Nanobody design against a Providencia nuclear transport factor 2 family protein

The target was a nuclear transport factor 2 family protein from Providencia.

Target sequence: MTNAQWVTQALNVVLGEDIGSLSVAKQYFSDKYIQVVDGKQINFNEFIAHLQVLKEATESIVITIKSIAEGDGCVHTQHLAKATKKDGSISEFEVFACFQIEDGKIIGHVFNPVINL

Starting nanobody, numbered sequentially along the chain: QVQLQESGGGLVQAGGSLRLSCATSTHLRDLLSVAWFRQAPGKEREFVAVLDLVWGFTDYANSVKNRFTISRDNAKNTVYLQMNSLKPEDTAVYYCAASDEYKYWENSDNYGNWGQGTQVTVSS

Predicted starting complex, target first:
Amino acid sequence: MTNAQWVTQALNVVLGEDIGSLSVAKQYFSDKYIQVVDGKQINFNEFIAHLQVLKEATESIVITIKSIAEGDGCVHTQHLAKATKKDGSISEFEVFACFQIEDGKIIGHVFNPVINL
Amino acid sequence: QVQLQESGGGLVQAGGSLRLSCATSTHLRDLLSVAWFRQAPGKEREFVAVLDLVWGFTDYANSVKNRFTISRDNAKNTVYLQMNSLKPEDTAVYYCAASDEYKYWENSDNYGNWGQGTQVTVSS
């Protein structure tokens, strides 16, 4: 499995199908994980806590990869996150992200949400 | 210490509109979420709306959906609550609250920073 395939699976499972599951997230993400969004740094526990809040606020989140490229230890994605809220309304976000991988786990994630579609 | 200051409250006729502002003493990017709560006399404080400042996700109490909109202006370090189609039942003191932790957004106990409130009165 390539790093790009691994990140694709992580996005679909951890942010989608099994959103908010600590045990599932630990399969893909390191406990050293650091996320940087718009200059704000959050750790693994904060990342999981945020996913649990999003799970409570949504009916589903579906990830669509628009483009993906990998280098040595890094995966870059352009992806859509489509959130269906409990009332059936839709929020959609286009995300440009860089995932850093070490020892088969994601240790870093940098992204800036570009557009609420 | 984050300081929050609400403004924009007042008296308005039913069906009218108001925009509340929540000015923060820090950059919005240093916060994870900003929410609006309201409290009518003799009632518990209730959730109104939340803005997730990291992902841009918004959510609303059922009683205000499609009438209220939460938004932000990062340059002014301000979060807004646009209130349209106001009803007498919307009469309350409105509070903004900010969090630097991810916890369930609708629980007021999960916010460590609060404004002093602004009165909104909707007459029929």

All structures and effects on binding described here came from computation, not from experiment.

The first trial changed Y to D at position 102, in the nanobody's CDR3, and predicted affinity rose sharply. Y102 had rested against A49 and H50 on a target helix. D102 hydrogen bonded to both the side chain and backbone of H50 and lay against V53, suggesting that this spot suited a small polar group better than a ring. Elsewhere, the binder's R29 and W55 gained hydrogen bonds to target K40 and Q35, while L32, V54 and W55 each gave up some packing. This design became the parent, the one on which further changes were made.

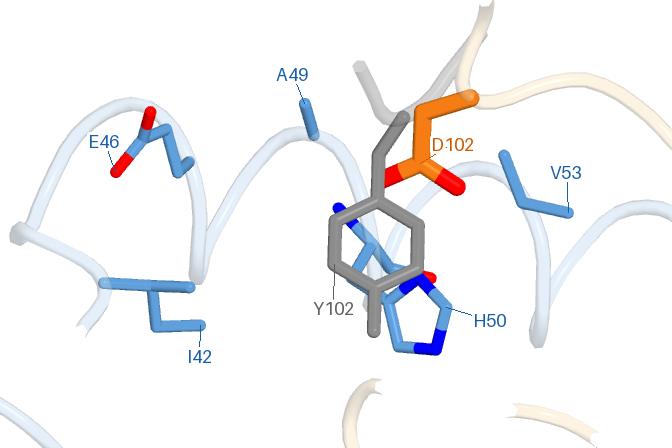
Y to D at position 102 near target A49, H50 and V53, with the old side chain in gray, the new one in orange and target residues in blue. In every panel, a dashed line is a polar contact in that particular model; the text follows the consensus of the predictions, so the two can differ.

Trial 2 changed W to F at position 55, in CDR2, and the result outperformed the parent in silico. W55 had sat among target Q35, F47, H50, L51, L54 and F111, hydrogen bonding to Q35 and, through its backbone, to V114. F55 kept most of that packing but neither bond, and the backbone of neighboring V54 now bonded to Q35. Although some nearby binder contacts with target N116 and K85 were lost, the smaller ring may have fitted this largely hydrophobic pocket more easily. The change was carried forward.

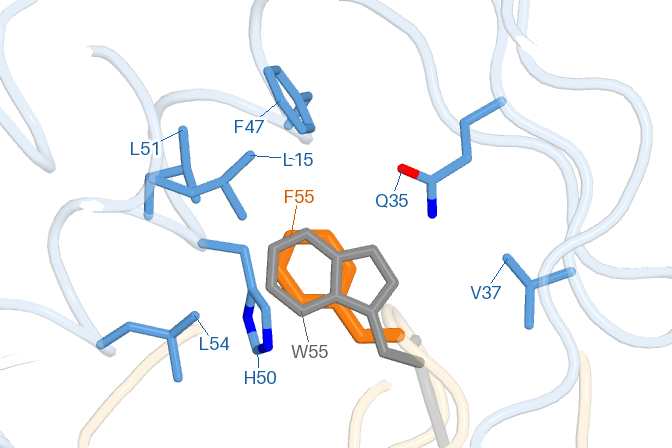
W to F at position 55, among target Q35, F47, H50, L51 and L54.

In trial 3, changing L to Y at position 32, in CDR1, raised predicted affinity. L32 had only grazed target K40, and Y32 grazed K40 and E46. Tyrosine can be a reasonable neighbor for charged surface residues, but such faint contacts did not explain the gain. Y32 joined D102 and F55 in the parent.

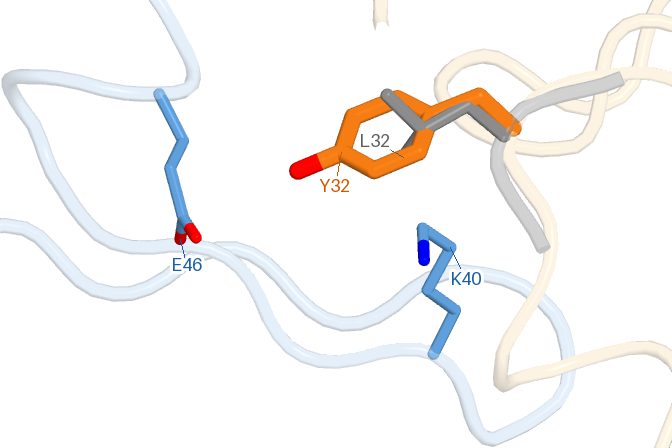
L to Y at position 32, with target K40 and E46.

Trial 4 changed L to T at position 31, in CDR1, and predicted affinity held about level. Both residues hydrogen bonded to target K40 through their backbone, an interaction that probably asked little of the side chain. The parent retained L31.

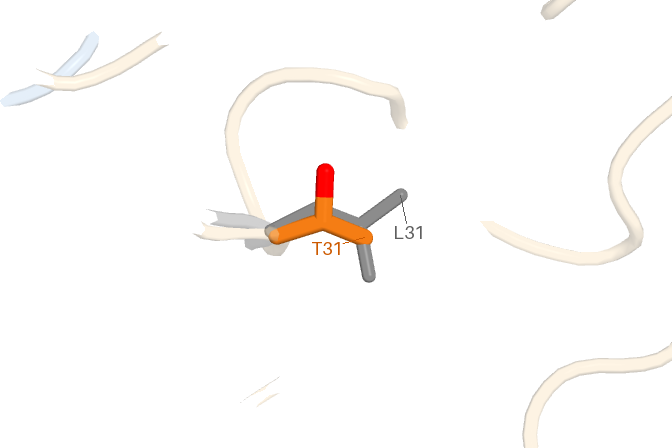
L to T at position 31, with no target residue near enough to be drawn.

With D changed to Q at position 59, in CDR2, trial 5 underperformed in silico. D59 had formed a salt bridge with target K85 and a hydrogen bond with S91. The neutral Q59 preserved the bond to S91 but could not pair charges with the lysine, which was the likely cost. D59 stayed.

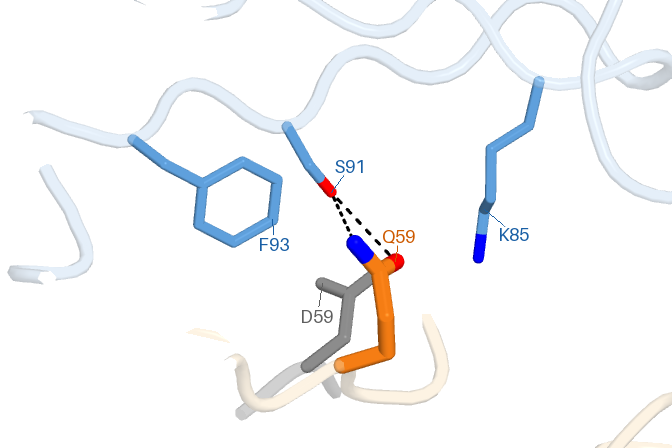
D to Q at position 59, beside target K85, S91 and F93.

Trial 6 changed G to P at position 56, also in CDR2, and predicted affinity fell. G56 had brushed target V37 and V114. Proline pressed more firmly on V37, but the adjacent binder residue F55 lost its packing against Q35. Replacing the most flexible residue with the most constrained may have disturbed how the loop seated F55. The change was dropped.

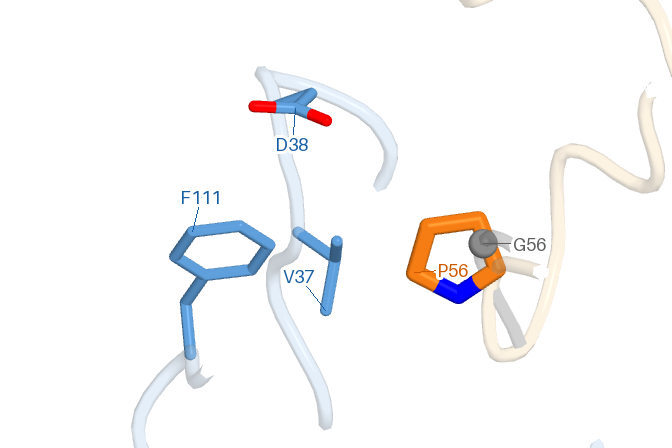
G to P at position 56, near target V37, D38 and F111.

Predicted affinity fell in trial 7, which changed D to T at position 59. T59 hydrogen bonded to both target K85 and S91, and the backbone of binder Y60 also bonded to K85, but the salt bridge was gone. Together with the glutamine result, this suggested that the negative charge mattered and that neutral hydrogen bonds were no substitute. The parent kept its aspartate.

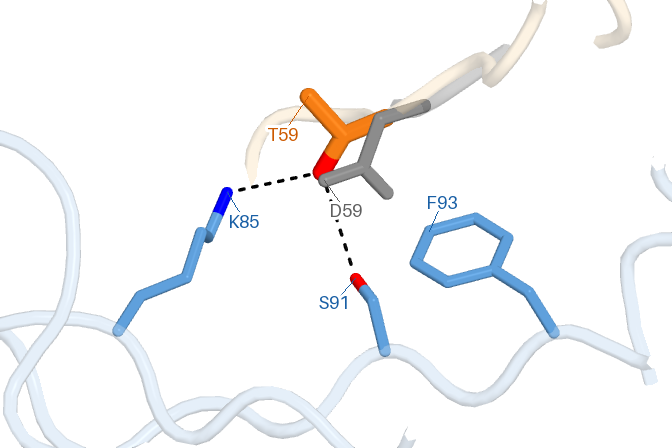
D to T at position 59, with target K85, S91 and F93.

Trial 8 changed W to V at position 105, in CDR3, and the design performed about as well as the parent in silico. W105 had covered V53, L54 and A57 on the target helix, whereas the much smaller valine made no lasting contact. Contacts shifted elsewhere: binder D59 gained F93 and N116, and Y60 also reached N116, while T58 and K65 lost hydrogen bonds to N116 and I90. Either the rearrangement compensated, or the tryptophan contributed less than its size implied. W105 was left in place.

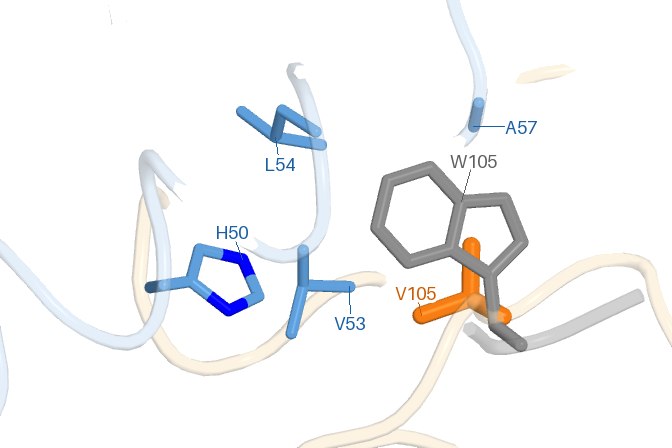
W to V at position 105, facing target H50, V53, L54 and A57.

Changing E to D at position 106, in CDR3, lowered predicted affinity in trial 9. E106 had formed its own salt bridge with target K85. Aspartate had the same charge but was one methylene shorter, and it made no stable contact with the target. Binder W105 also slipped off V53 and A57, and T58 lost a hydrogen bond to N116. Reach seemed to matter here along with charge, and E106 was retained.

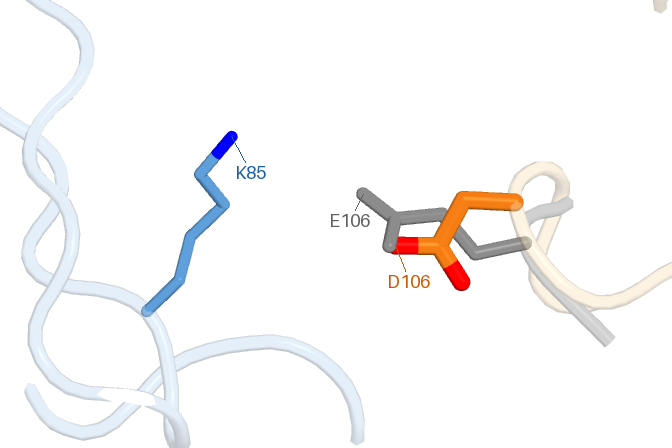
E to D at position 106, with target K85.

Trial 10 changed V to N at position 54, in CDR2, and underperformed by a wide margin in silico. V54 had packed against target H50 while its backbone bonded to Q35. N54 instead hydrogen bonded to K40 and lay against K40 and I42. Binder D52 lost its bond to H50 and R29 its packing on G39 and K40, although G56 gained a backbone bond with V114. The polar side chain appeared to pull the loop away from its arrangement around H50. The parent was unchanged.

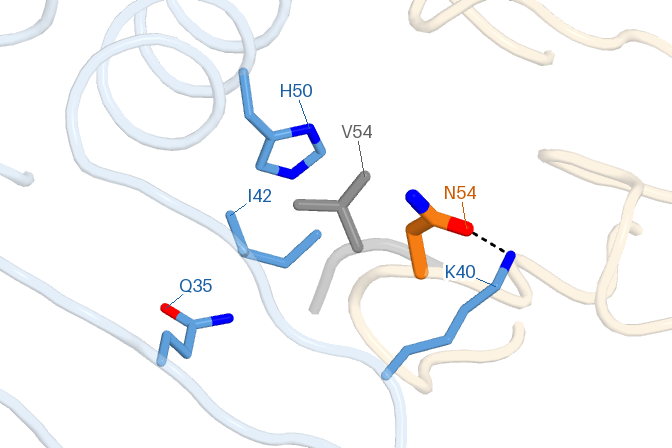
V to N at position 54, among target Q35, K40, I42 and H50.

In trial 11, D was changed to F at position 102, and predicted affinity fell steeply. F102 lay against target E46, A49 and H50, much as the original tyrosine had, but could not make the aspartate's hydrogen bonds to H50. Binder R29 again lost its packing on G39 and K40. Both aromatic residues fared far worse than aspartate, supporting the idea that polar bonding to H50 was worth more here than ring packing. D102 remained.

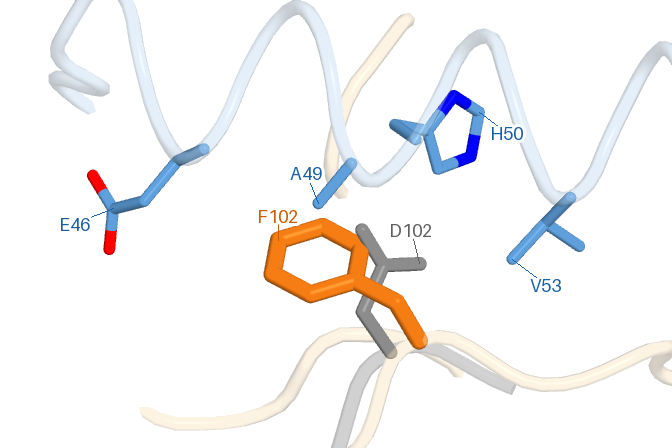
D to F at position 102, near target E46, A49, H50 and V53.

Trial 12, a change of L to F at position 31, left predicted affinity essentially unmoved. The backbone hydrogen bond to target K40 persisted. With leucine, threonine and phenylalanine all performing alike, this side chain seemed to play little part in the interface, and the parent kept L31.

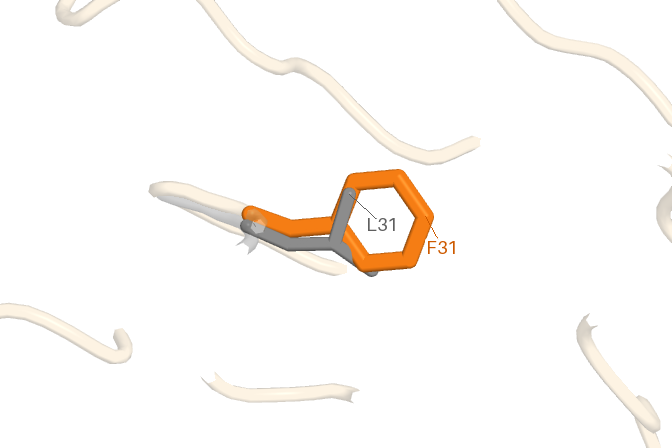
L to F at position 31, where no target residue lies close enough to be shown.

The design with F changed to W at position 57, in CDR2, underperformed the parent in silico in trial 13. F57 had packed against target L54 and F93, and W57 kept these and added A81. However, binder T58 lost its backbone bond to N116, and W105 came away from V53 and A57. The larger ring may have gained its extra contact by displacing its neighbors. It was not adopted.

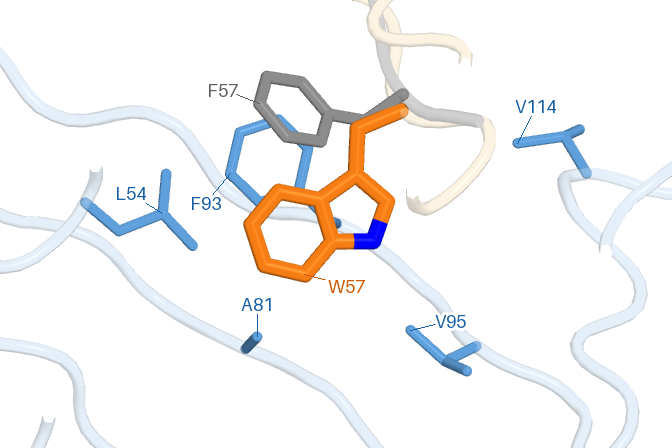
F to W at position 57, among target L54, A81, F93, V95 and V114.

Trial 14 changed D to N at position 52, in CDR2, and brought a large fall in predicted affinity. D52 had hydrogen bonded to target H50, while the similarly shaped but neutral N52 hardly reached it. Binder V54 lost its bond to Q35 and R29 its packing on G39 and K40, against new contacts from D59 and Y60 to K85 and from N62 to S89. A carboxylate is a stronger hydrogen bond acceptor than an amide, and it probably helped anchor the loop on the histidine. D52 was kept.

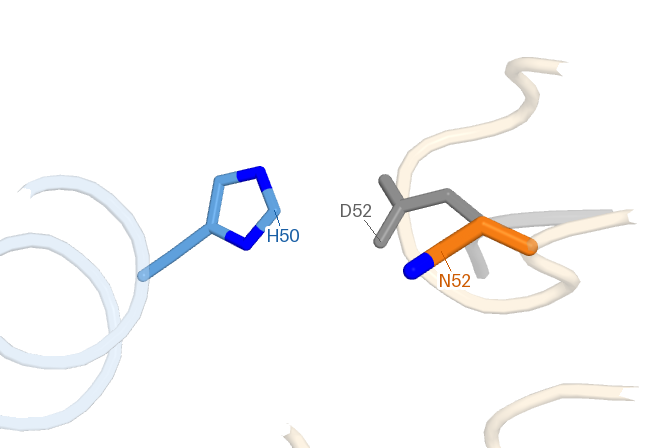
D to N at position 52, with target H50.

When trial 15 changed Y to R at position 104, in CDR3, predicted affinity fell. Y104 had rested on target A57. R104 kept that contact, packed against E56 and hydrogen bonded to its backbone, but binder E106 lost its salt bridge with K85. A positive charge so near E106 may have disrupted that pairing, echoing the loss seen with D106. The change was discarded.

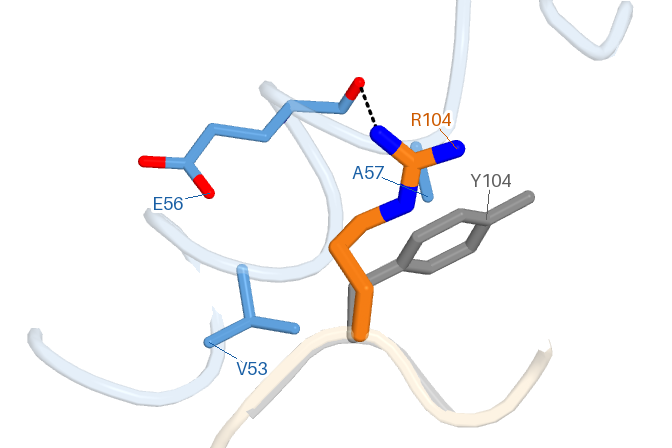
Y to R at position 104, beside target V53, E56 and A57.

The best design overall was the one from trial 3, carrying Y to D at position 102, W to F at position 55 and L to Y at position 32. It far outperformed the starting nanobody in silico, and its interface was predicted with confidence.

Final sequence: QVQLQESGGGLVQAGGSLRLSCATSTHLRDLYSVAWFRQAPGKEREFVAVLDLVFGFTDYANSVKNRFTISRDNAKNTVYLQMNSLKPEDTAVYYCAASDEDKYWENSDNYGNWGQGTQVTVSS

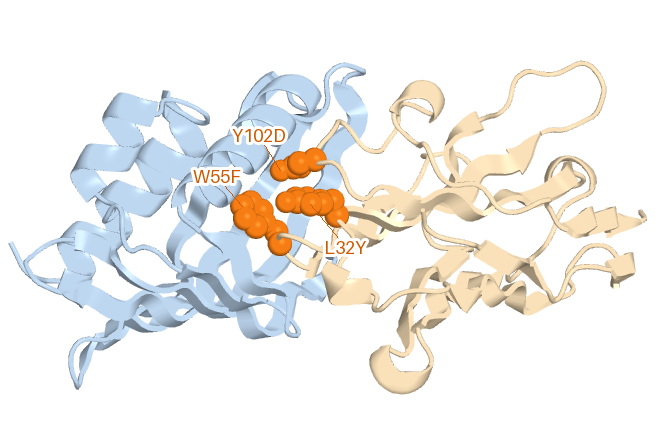
The whole final complex, with the target in pale blue, the binder in pale orange and the side chains that differ from the start as orange spheres.

The predictions favored a binder that surrounded target H50 with aspartates at positions 52 and 102 and a small nonpolar valine at 54. Next to these, they preferred phenylalanine to tryptophan both at 55, in the pocket lined by target F47, L51, L54 and F111, and at 57, against L54 and F93. Target K85 was best met by negative charges with enough reach, aspartate at 59 and glutamate at 106. Tyrosine at 32 was favored for unclear reasons, while positions 31 and 105 tolerated the replacements tried. The changes to avoid, according to the same predictions, were neutralizing 52 or 59, shortening 106, and placing an aromatic ring at 102, asparagine at 54, proline at 56 or arginine at 104. New contacts at a changed residue often failed to help when established ones around H50 or K85 were lost.